User: My target is a bacterial MmcQ/YjbR family DNA-binding protein: MSFSGATEEVQWEDHLLFKVGGKIFVISALDNTAENMMSMKCDPEIFDELVESEGIVPAPYLAKAKWIAVKKNCRLKPAELKALIKTSYNLVFQKLPKRVKTEIQFPS

The starting design is a nanobody: QVQLVETGGGLVQPGGSLRLSCTASGFTFSDQFITWYRQAPGKQRELVAVILSDDSDTNYTDSVRGRFTISRDNTKNMVYLQMNSLKPEDTAVYYCNVLYSSSWGQGTQVTVSS

Modelled complex:
Amino acid sequence: MSFSGATEEVQWEDHLLFKVGGKIFVISALDNTAENMMSMKCDPEIFDELVESEGIVPAPYLAKAKWIAVKKNCRLKPAELKALIKTSYNLVFQKLPKRVKTEIQFPS
Amino acid sequence: QVQLVETGGGLVQPGGSLRLSCTASGFTFSDQFITWYRQAPGKQRELVAVILSDDSDTNYTDSVRGRFTISRDNTKNMVYLQMNSLKPEDTAVYYCNVLYSSSWGQGTQVTVSS
Repeated sequence: MSFSGATEEVQWEDHLLFKVGGKIFVISALDNTAENMMSMKCDPEIFDELVESEGIVPAPYLAKAKWIAVKKNCRLKPAELKALIKTSYNLVFQKLPKRVKTEIQFPS
Repeated sequence: QVQLVETGGGLVQPGGSLRLSCTASGFTFSDQFITWYRQAPGKQRELVAVILSDDSDTNYTDSVRGRFTISRDNTKNMVYLQMNSLKPEDTAVYYCNVLYSSSWGQGTQVTVSS
């Protein structure tokens, strides 16, 4: 699934950042040996339950902001992972300034 | 290349205040999650504070909560650490960094001494 307005950039050769409207919604490890494969913003209502799943933990230093980290050993199916990523995109998108949201949805 | 520069350290009395500044060359802070760490002699580097893209999304290690404030000024491409009510145990070299980065600047020395 394509995310409107999403961009990516390499951070310090260590991580790949996925952004919408200039704001990060996924942090992905470039190092194949990294314990945490990717991190994203989570729906606050399911955060506590979701981080009890094997392979899903509160993202280091970002737990107060309800970010999760997904490890390589998680049992998520590809569709479930895509849904979590989409939730992160939506949560970040909704907090963007109205003008920025309009430009992403209705580009000139 | 991309470098982070910490400034604003110094010698201060207990109870005093300092404001640390973090600047970057080669990129902008507005889109990044930024951290402050500190390292006292003979100890491991520890997290002090983190600020996400939204300035209200901040977190602090327990020992500094209520005394230190991390903030961002995107118009100046700056991140700050306001340190109030300083204690001798805050003495350390302070580093800023992009979250999860393994690349470190030289840091700025803060010394709290009576």

How does it sit on the target?

Expert: All structures and outcomes here are model predictions, with no experiment behind them. Numbering runs sequentially along each chain, without an antibody scheme.

The binder's Phe33, in CDR1, rests on a hydrophobic patch formed by target Ile24, Ile27, Leu62 and Trp67. Its N-terminus, Phe27 and part of CDR3 gather around target Trp12, while CDR2 reaches target Lys23, Lys64 and Lys95.

User: What happens with T58E and S102A?

Expert: The backbone of Thr58, in CDR2, hydrogen-bonds to target Lys64, and Ser102, in CDR3, bonds to target Asp14. Predicted binding is reduced. Neither replacement keeps a steady contact. Alanine lacks serine's hydroxyl, which may explain part of the loss.

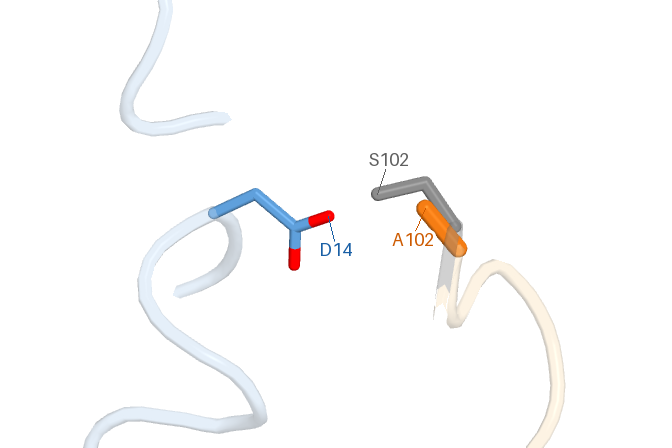
S102A beside target Asp14, with the old side chain gray, the new one orange and target residues blue. The close-ups each come from a single predicted structure, whose polar contacts are dashed; the description keeps to bonds found in a majority of the models.

User: What about Q32L, F33W and S53D?

Expert: Gln32, in CDR1, only grazes the target, Phe33 covers the hydrophobic patch, and Ser53, in CDR2, lies against target Lys23. This variant is a poorer predicted binder. Leu32 reaches target Trp12, and Trp33 and Asp53 keep their predecessors' partners. A backbone hydrogen bond from the binder's Ser102 disappears, but the contacts point to no clear cause.

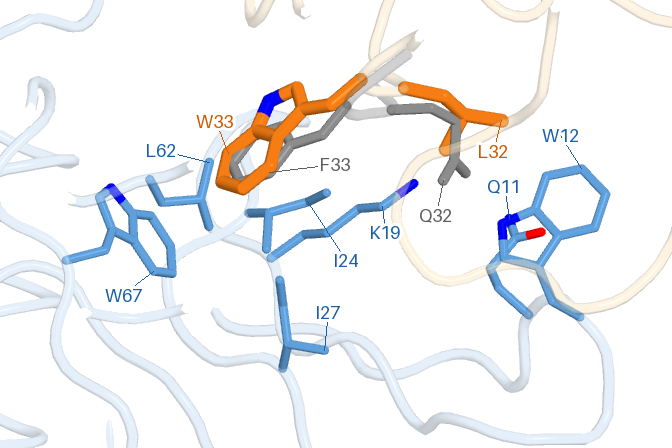
F33W and Q32L near target Trp12, Ile24, Ile27, Leu62 and Trp67.

User: And F33T with N59Y?

Expert: These replace the ring on the patch and a CDR2 asparagine resting against target Lys64. The predicted loss is large, and no reliable binding arrangement emerges. Threonine is probably too small and polar to cover the patch, though Tyr59 may contribute.

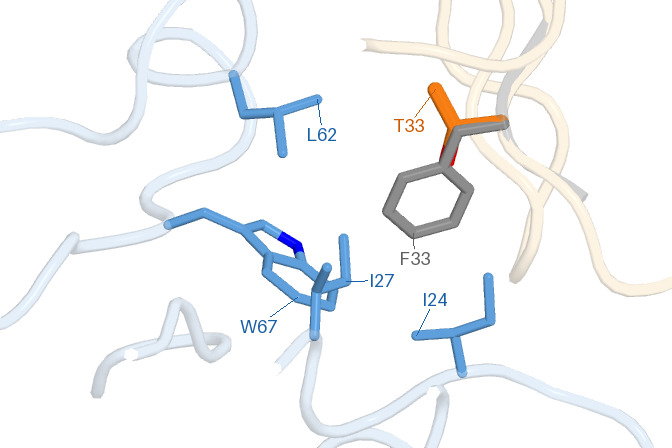
F33T laid onto the earlier design's pose, with target Ile24, Ile27, Leu62 and Trp67.

User: How do F27L and D31K fare?

Expert: In CDR1, Phe27 touches target Trp12, while Asp31 meets target Gly22 and forms a salt bridge with Lys19. Predicted affinity is lower, and the binder's placement is uncertain. A lysine facing target Lys19 could be repelled, but its effect cannot be separated from Leu27's.

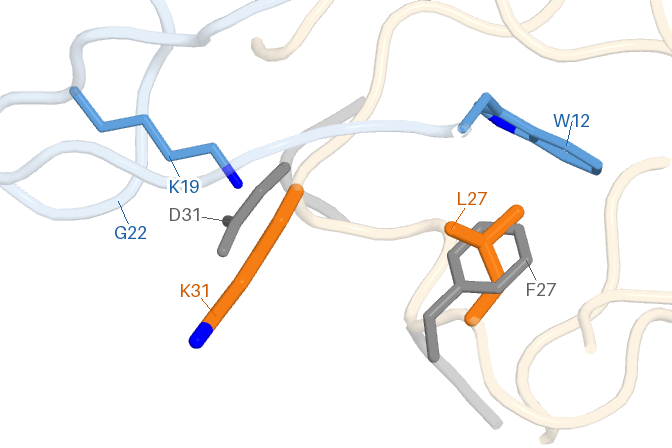
D31K and F27L with target Trp12, Lys19 and Gly22.

User: What do S30D and D31G do?

Expert: Ser30, in CDR1, skims target Lys23, and Asp31 holds that salt bridge to target Lys19. Predicted binding is improved, so this becomes the working design. Both new residues make only light contact, but the binder's Ser53 gains hydrogen bonds to target Lys23 and Ile24, and framework Tyr37 meets target Tyr61. Glycine's flexibility may let the loops settle differently.

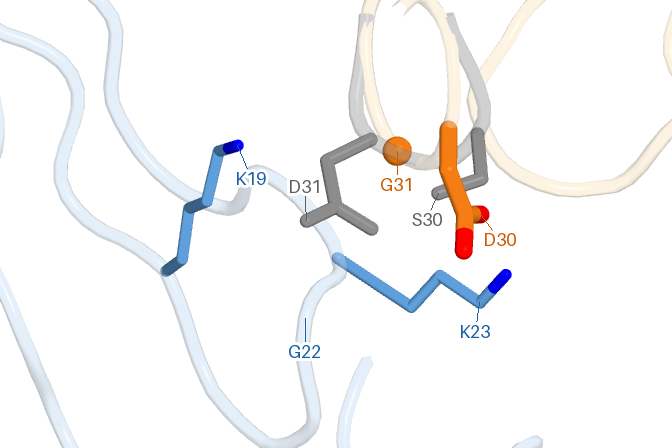
D31G and S30D beside target Lys19, Gly22 and Lys23.

User: What about V50A with S53A?

Expert: Val50, in CDR2, brushes target Tyr61 and Leu62, and Ser53 bonds to target Lys23 and the Ile24 backbone. The predicted effect is strongly negative, with no trustworthy pose. Losing both a hydroxyl and some hydrophobic bulk may leave CDR2 poorly anchored.

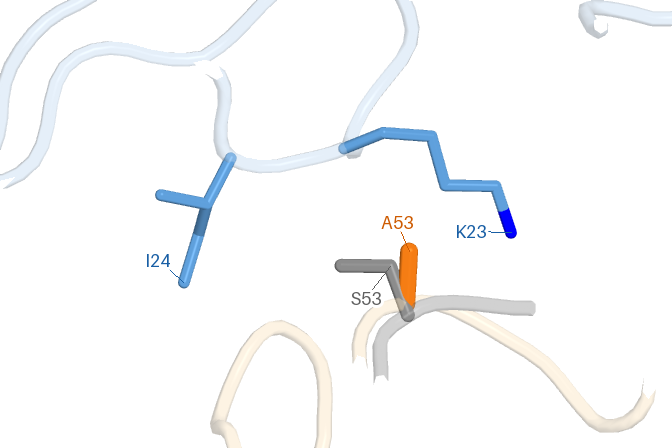
S53A with target Lys23 and Ile24.

User: And S53M with Y100D?

Expert: Besides that same serine, this replaces CDR3's Tyr100, which lies against target Ile27 and Pro60 and bonds to the Pro60 backbone. Predicted affinity is much lower, and the complex cannot be modelled with confidence. Aspartate likely suits that nonpolar surface poorly, and methionine cannot mimic serine's hydroxyl.

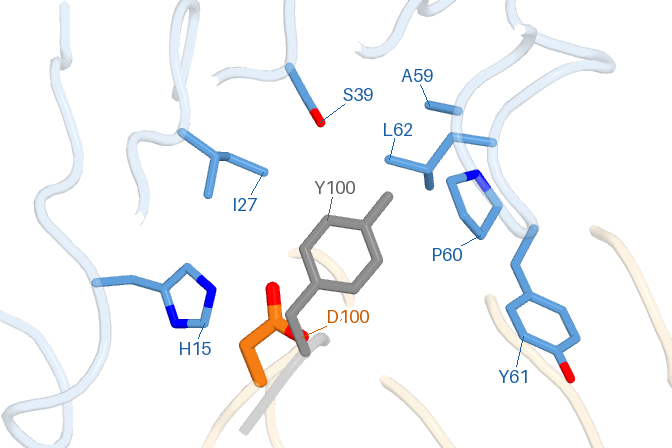
Y100D among target His15, Ile27, Pro60 and Tyr61.

User: What comes of Q32L with S53Q?

Expert: In the working design, Gln32 hydrogen-bonds to target Glu9, and Ser53 to target Lys23 and Ile24. The result is a predicted gain, and both changes carry forward. Leu32 sits lightly by target Leu17 and Ile24. Gln53 keeps the bond to the Ile24 backbone and lies along both Lys23 and Ile24, so its length may add packing. The binder's Asp30 and Asp54 also gain salt bridges to target Lys23 and Lys95, respectively.

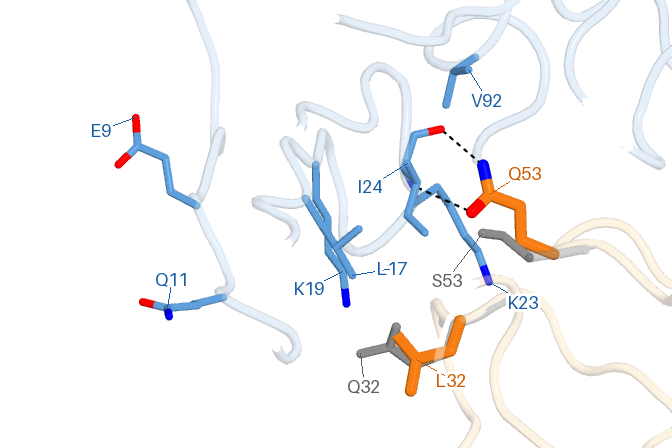
S53Q and Q32L near target Glu9, Leu17, Lys23 and Ile24.

User: How about D57T and S101L?

Expert: Asp57, in CDR2, is at the fringe of target Lys41 and Ala65, and Ser101, in CDR3, hydrogen-bonds to target Glu13. The predicted effect is negative. Thr57 stays peripheral, and Leu101 lies against target Trp12 and Glu13 without that bond. The binder's Tyr100 loses target Pro60, and its Asp54 loses target Lys95. The added packing apparently fails to compensate.

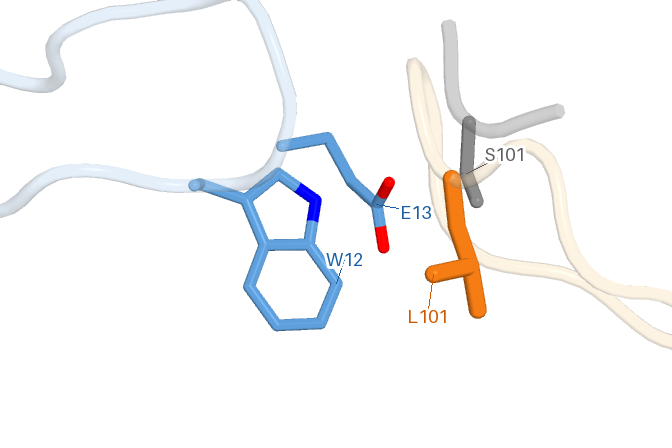
S101L beside target Trp12 and Glu13.

User: What if F33W comes with Q53S?

Expert: Phe33 occupies the patch, and Gln53 holds target Lys23 and Ile24. This is a far poorer predicted binder. Trp33 touches the same residues, but Ser53 loses Ile24, and the binder's links to target Lys64 through Thr58 and to Lys95 through Asp54 vanish, along with Asp30's salt bridge. The larger ring may displace neighboring loops.

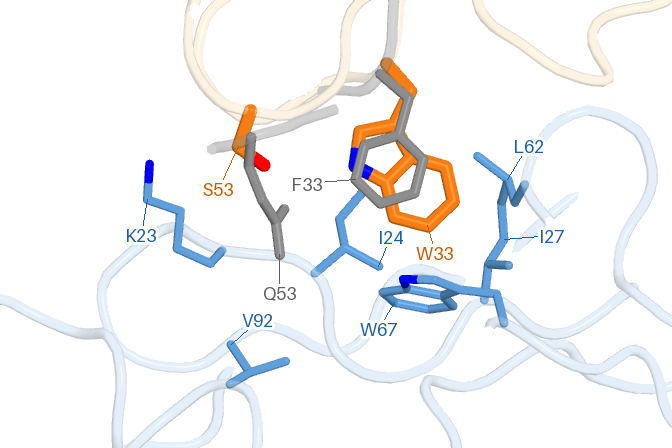
F33W and Q53S with target Lys23, Ile24, Ile27, Leu62 and Trp67.

User: And D30S, G31D and Q53S together?

Expert: Asp30 pairs with target Lys23, the Gly31 backbone bonds to target Lys19, and Gln53 bonds to target Ile24. Restoring the starting residues reduces predicted binding. Asp31 takes over the salt bridge, but Ser30 has no steady partner and Ser53 touches only Lys23. Keeping the charge pair seems insufficient without the other contacts.

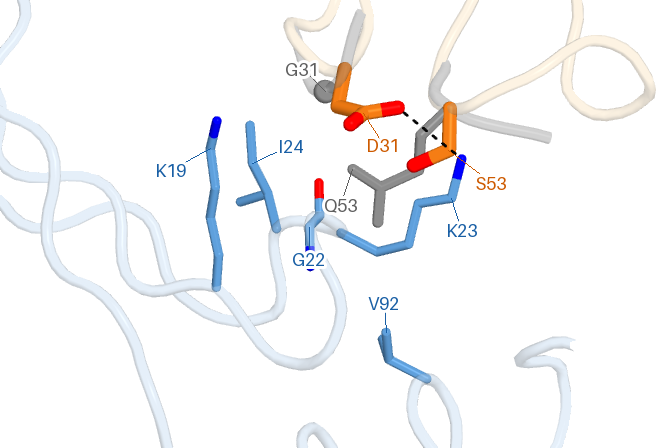
G31D and Q53S near target Lys19, Gly22, Lys23 and Ile24.

User: What about D30Y, L52G and Y100E?

Expert: Asp30 pairs with target Lys23, CDR2's Leu52 rests on target Leu62 and Trp67, and Tyr100 on target Ile27 and Pro60. Predicted binding is sharply reduced, leaving no dependable pose. Removing a salt bridge and so much hydrophobic surface at once plausibly explains it.

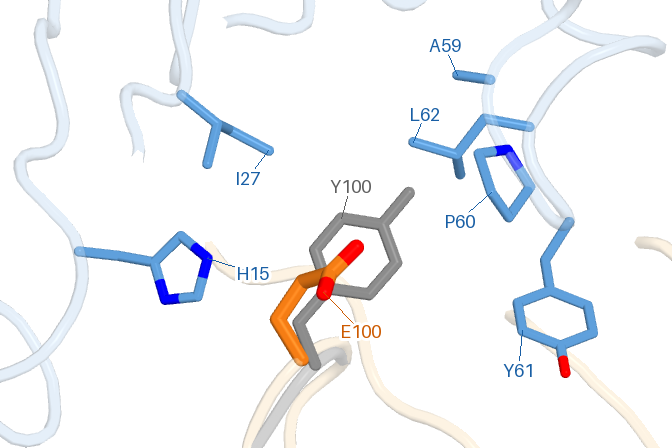
Y100E among target His15, Ile27, Pro60 and Tyr61.

User: How does L52V with S101D do?

Expert: Leu52 covers target Leu62 and Trp67, while Ser101 bonds to target Glu13. There is a large predicted loss. The shorter Val52 hardly reaches its partners, Asp101 lies against target Trp12, and the binder's Ser102 and Ser103 lose their bonds to Glu13 too. Looser packing and repulsion between acids could both matter.

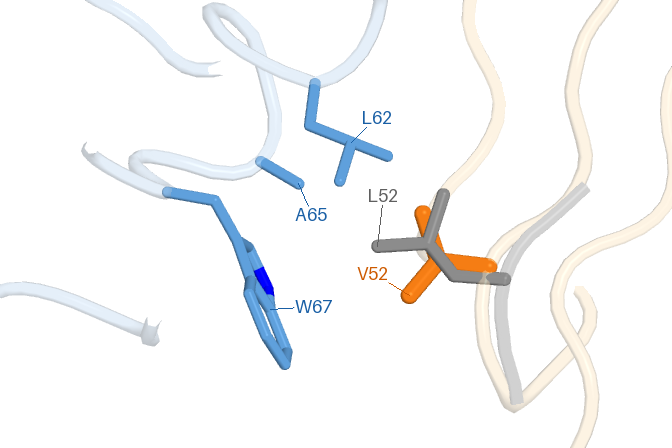
L52V with target Leu62, Ala65 and Trp67.

User: And Y100N with S103D?

Expert: Tyr100 contacts target Ile27 and Pro60, and Ser103, also in CDR3, bonds to target Glu13. Predicted affinity is lower. Asn100 packs only against target His15, and Asp103 puts a negative charge near Glu13. Lost ring packing and charge repulsion are both plausible causes.

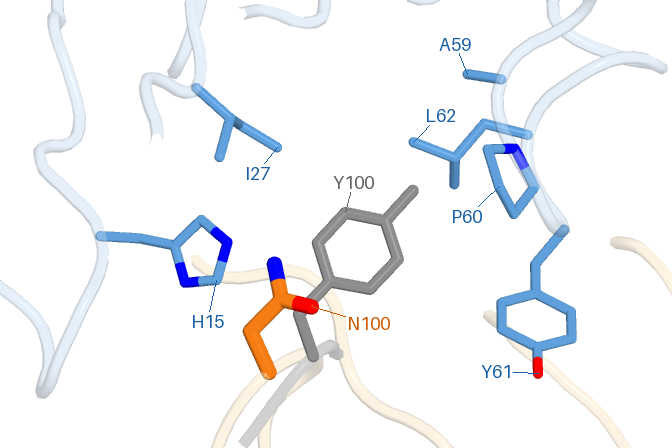
Y100N near target His15, Ile27 and Pro60.

User: What do F27V and N59K do?

Expert: The binder's Phe27 touches target Trp12, and its Asn59 touches target Lys64. The variant is a poorer predicted binder. Val27 keeps Trp12, and Lys59 meets Lys64 and Ala65. Despite new contacts elsewhere, Phe33 loses target Ile27, Leu52 loses target Leu62, and Asp54 loses target Lys95, suggesting a shift that loosens the central packing.

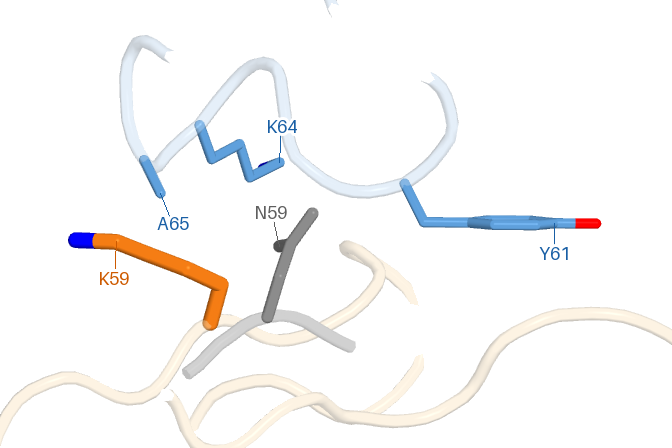
N59K beside target Tyr61, Lys64 and Ala65.

User: What about F27I, V98I and L99Y?

Expert: Phe27 and CDR3's Val98 flank target Trp12, while Leu99 lies on target Tyr61 and Leu62. Predicted affinity is higher, and all three join the working design. Both isoleucines keep Trp12. Tyr99 packs against target Ile27, Pro60 and Leu62 and takes over the Pro60 backbone bond from the binder's Tyr100, which now reaches Trp12. The paired rings may fill this surface more completely, though no change is tested alone.

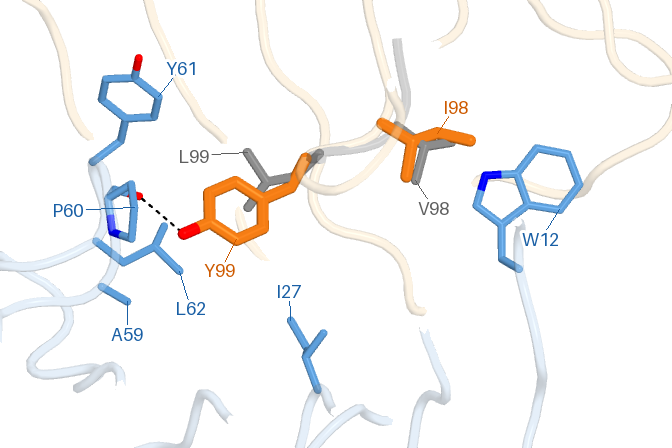
L99Y and V98I with target Trp12, Ile27, Pro60, Tyr61 and Leu62.

User: And L32F with D57S?

Expert: Leu32 lightly touches target Leu17, Lys19 and Ile24, and Asp57 grazes target Lys41, Ala65 and Lys95. Predicted binding is essentially unchanged, so the working design stays. Ser57 remains peripheral. Phe32 packs against target Trp12 and Leu17, but the binder's Tyr100 loses those same partners, so the rings may simply trade contacts.

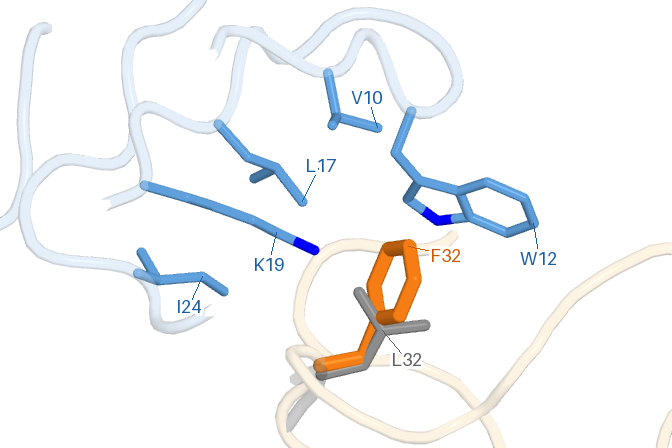
L32F near target Trp12, Leu17, Lys19 and Ile24.

User: Which design is best overall, and what does this target want?

Expert: The best carries F27I, S30D, D31G, Q32L, S53Q, V98I and L99Y. It is a far better predicted binder than the start, with a confidently modelled interface: QVQLVETGGGLVQPGGSLRLSCTASGITFDGLFITWYRQAPGKQRELVAVILQDDSDTNYTDSVRGRFTISRDNTKNMVYLQMNSLKPEDTAVYYCNIYYSSSWGQGTQVTVSS

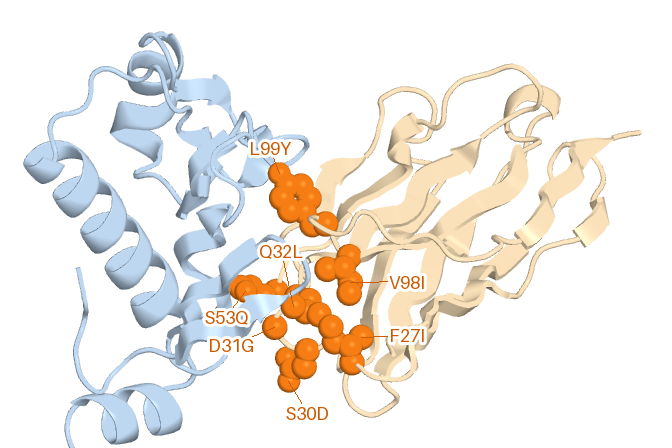
The final complex, with the target pale blue, the binder pale orange and side chains that differ from the start as orange spheres.

Since changes came in groups, individual preferences are inferences. The predictions favor a hydrophobic center, with the binder's Phe33 and Leu52 on the patch around target Leu62 and Trp67, Tyr99 reaching target Pro60, and Ile27, Ile98 and Tyr100 around target Trp12.

Around that center, they favor acidic Asp30 and Asp54 facing target Lys23 and Lys95, a small Gly31, and Gln53 bonding to the backbone of target Ile24. Serines at binder positions 101 to 103 supply hydrogen bonds to target Glu13.

The predictions argue against threonine or tryptophan at binder position 33, shortening Leu52, replacing Tyr100 with an acidic or small polar residue, and placing acids beside target Glu13.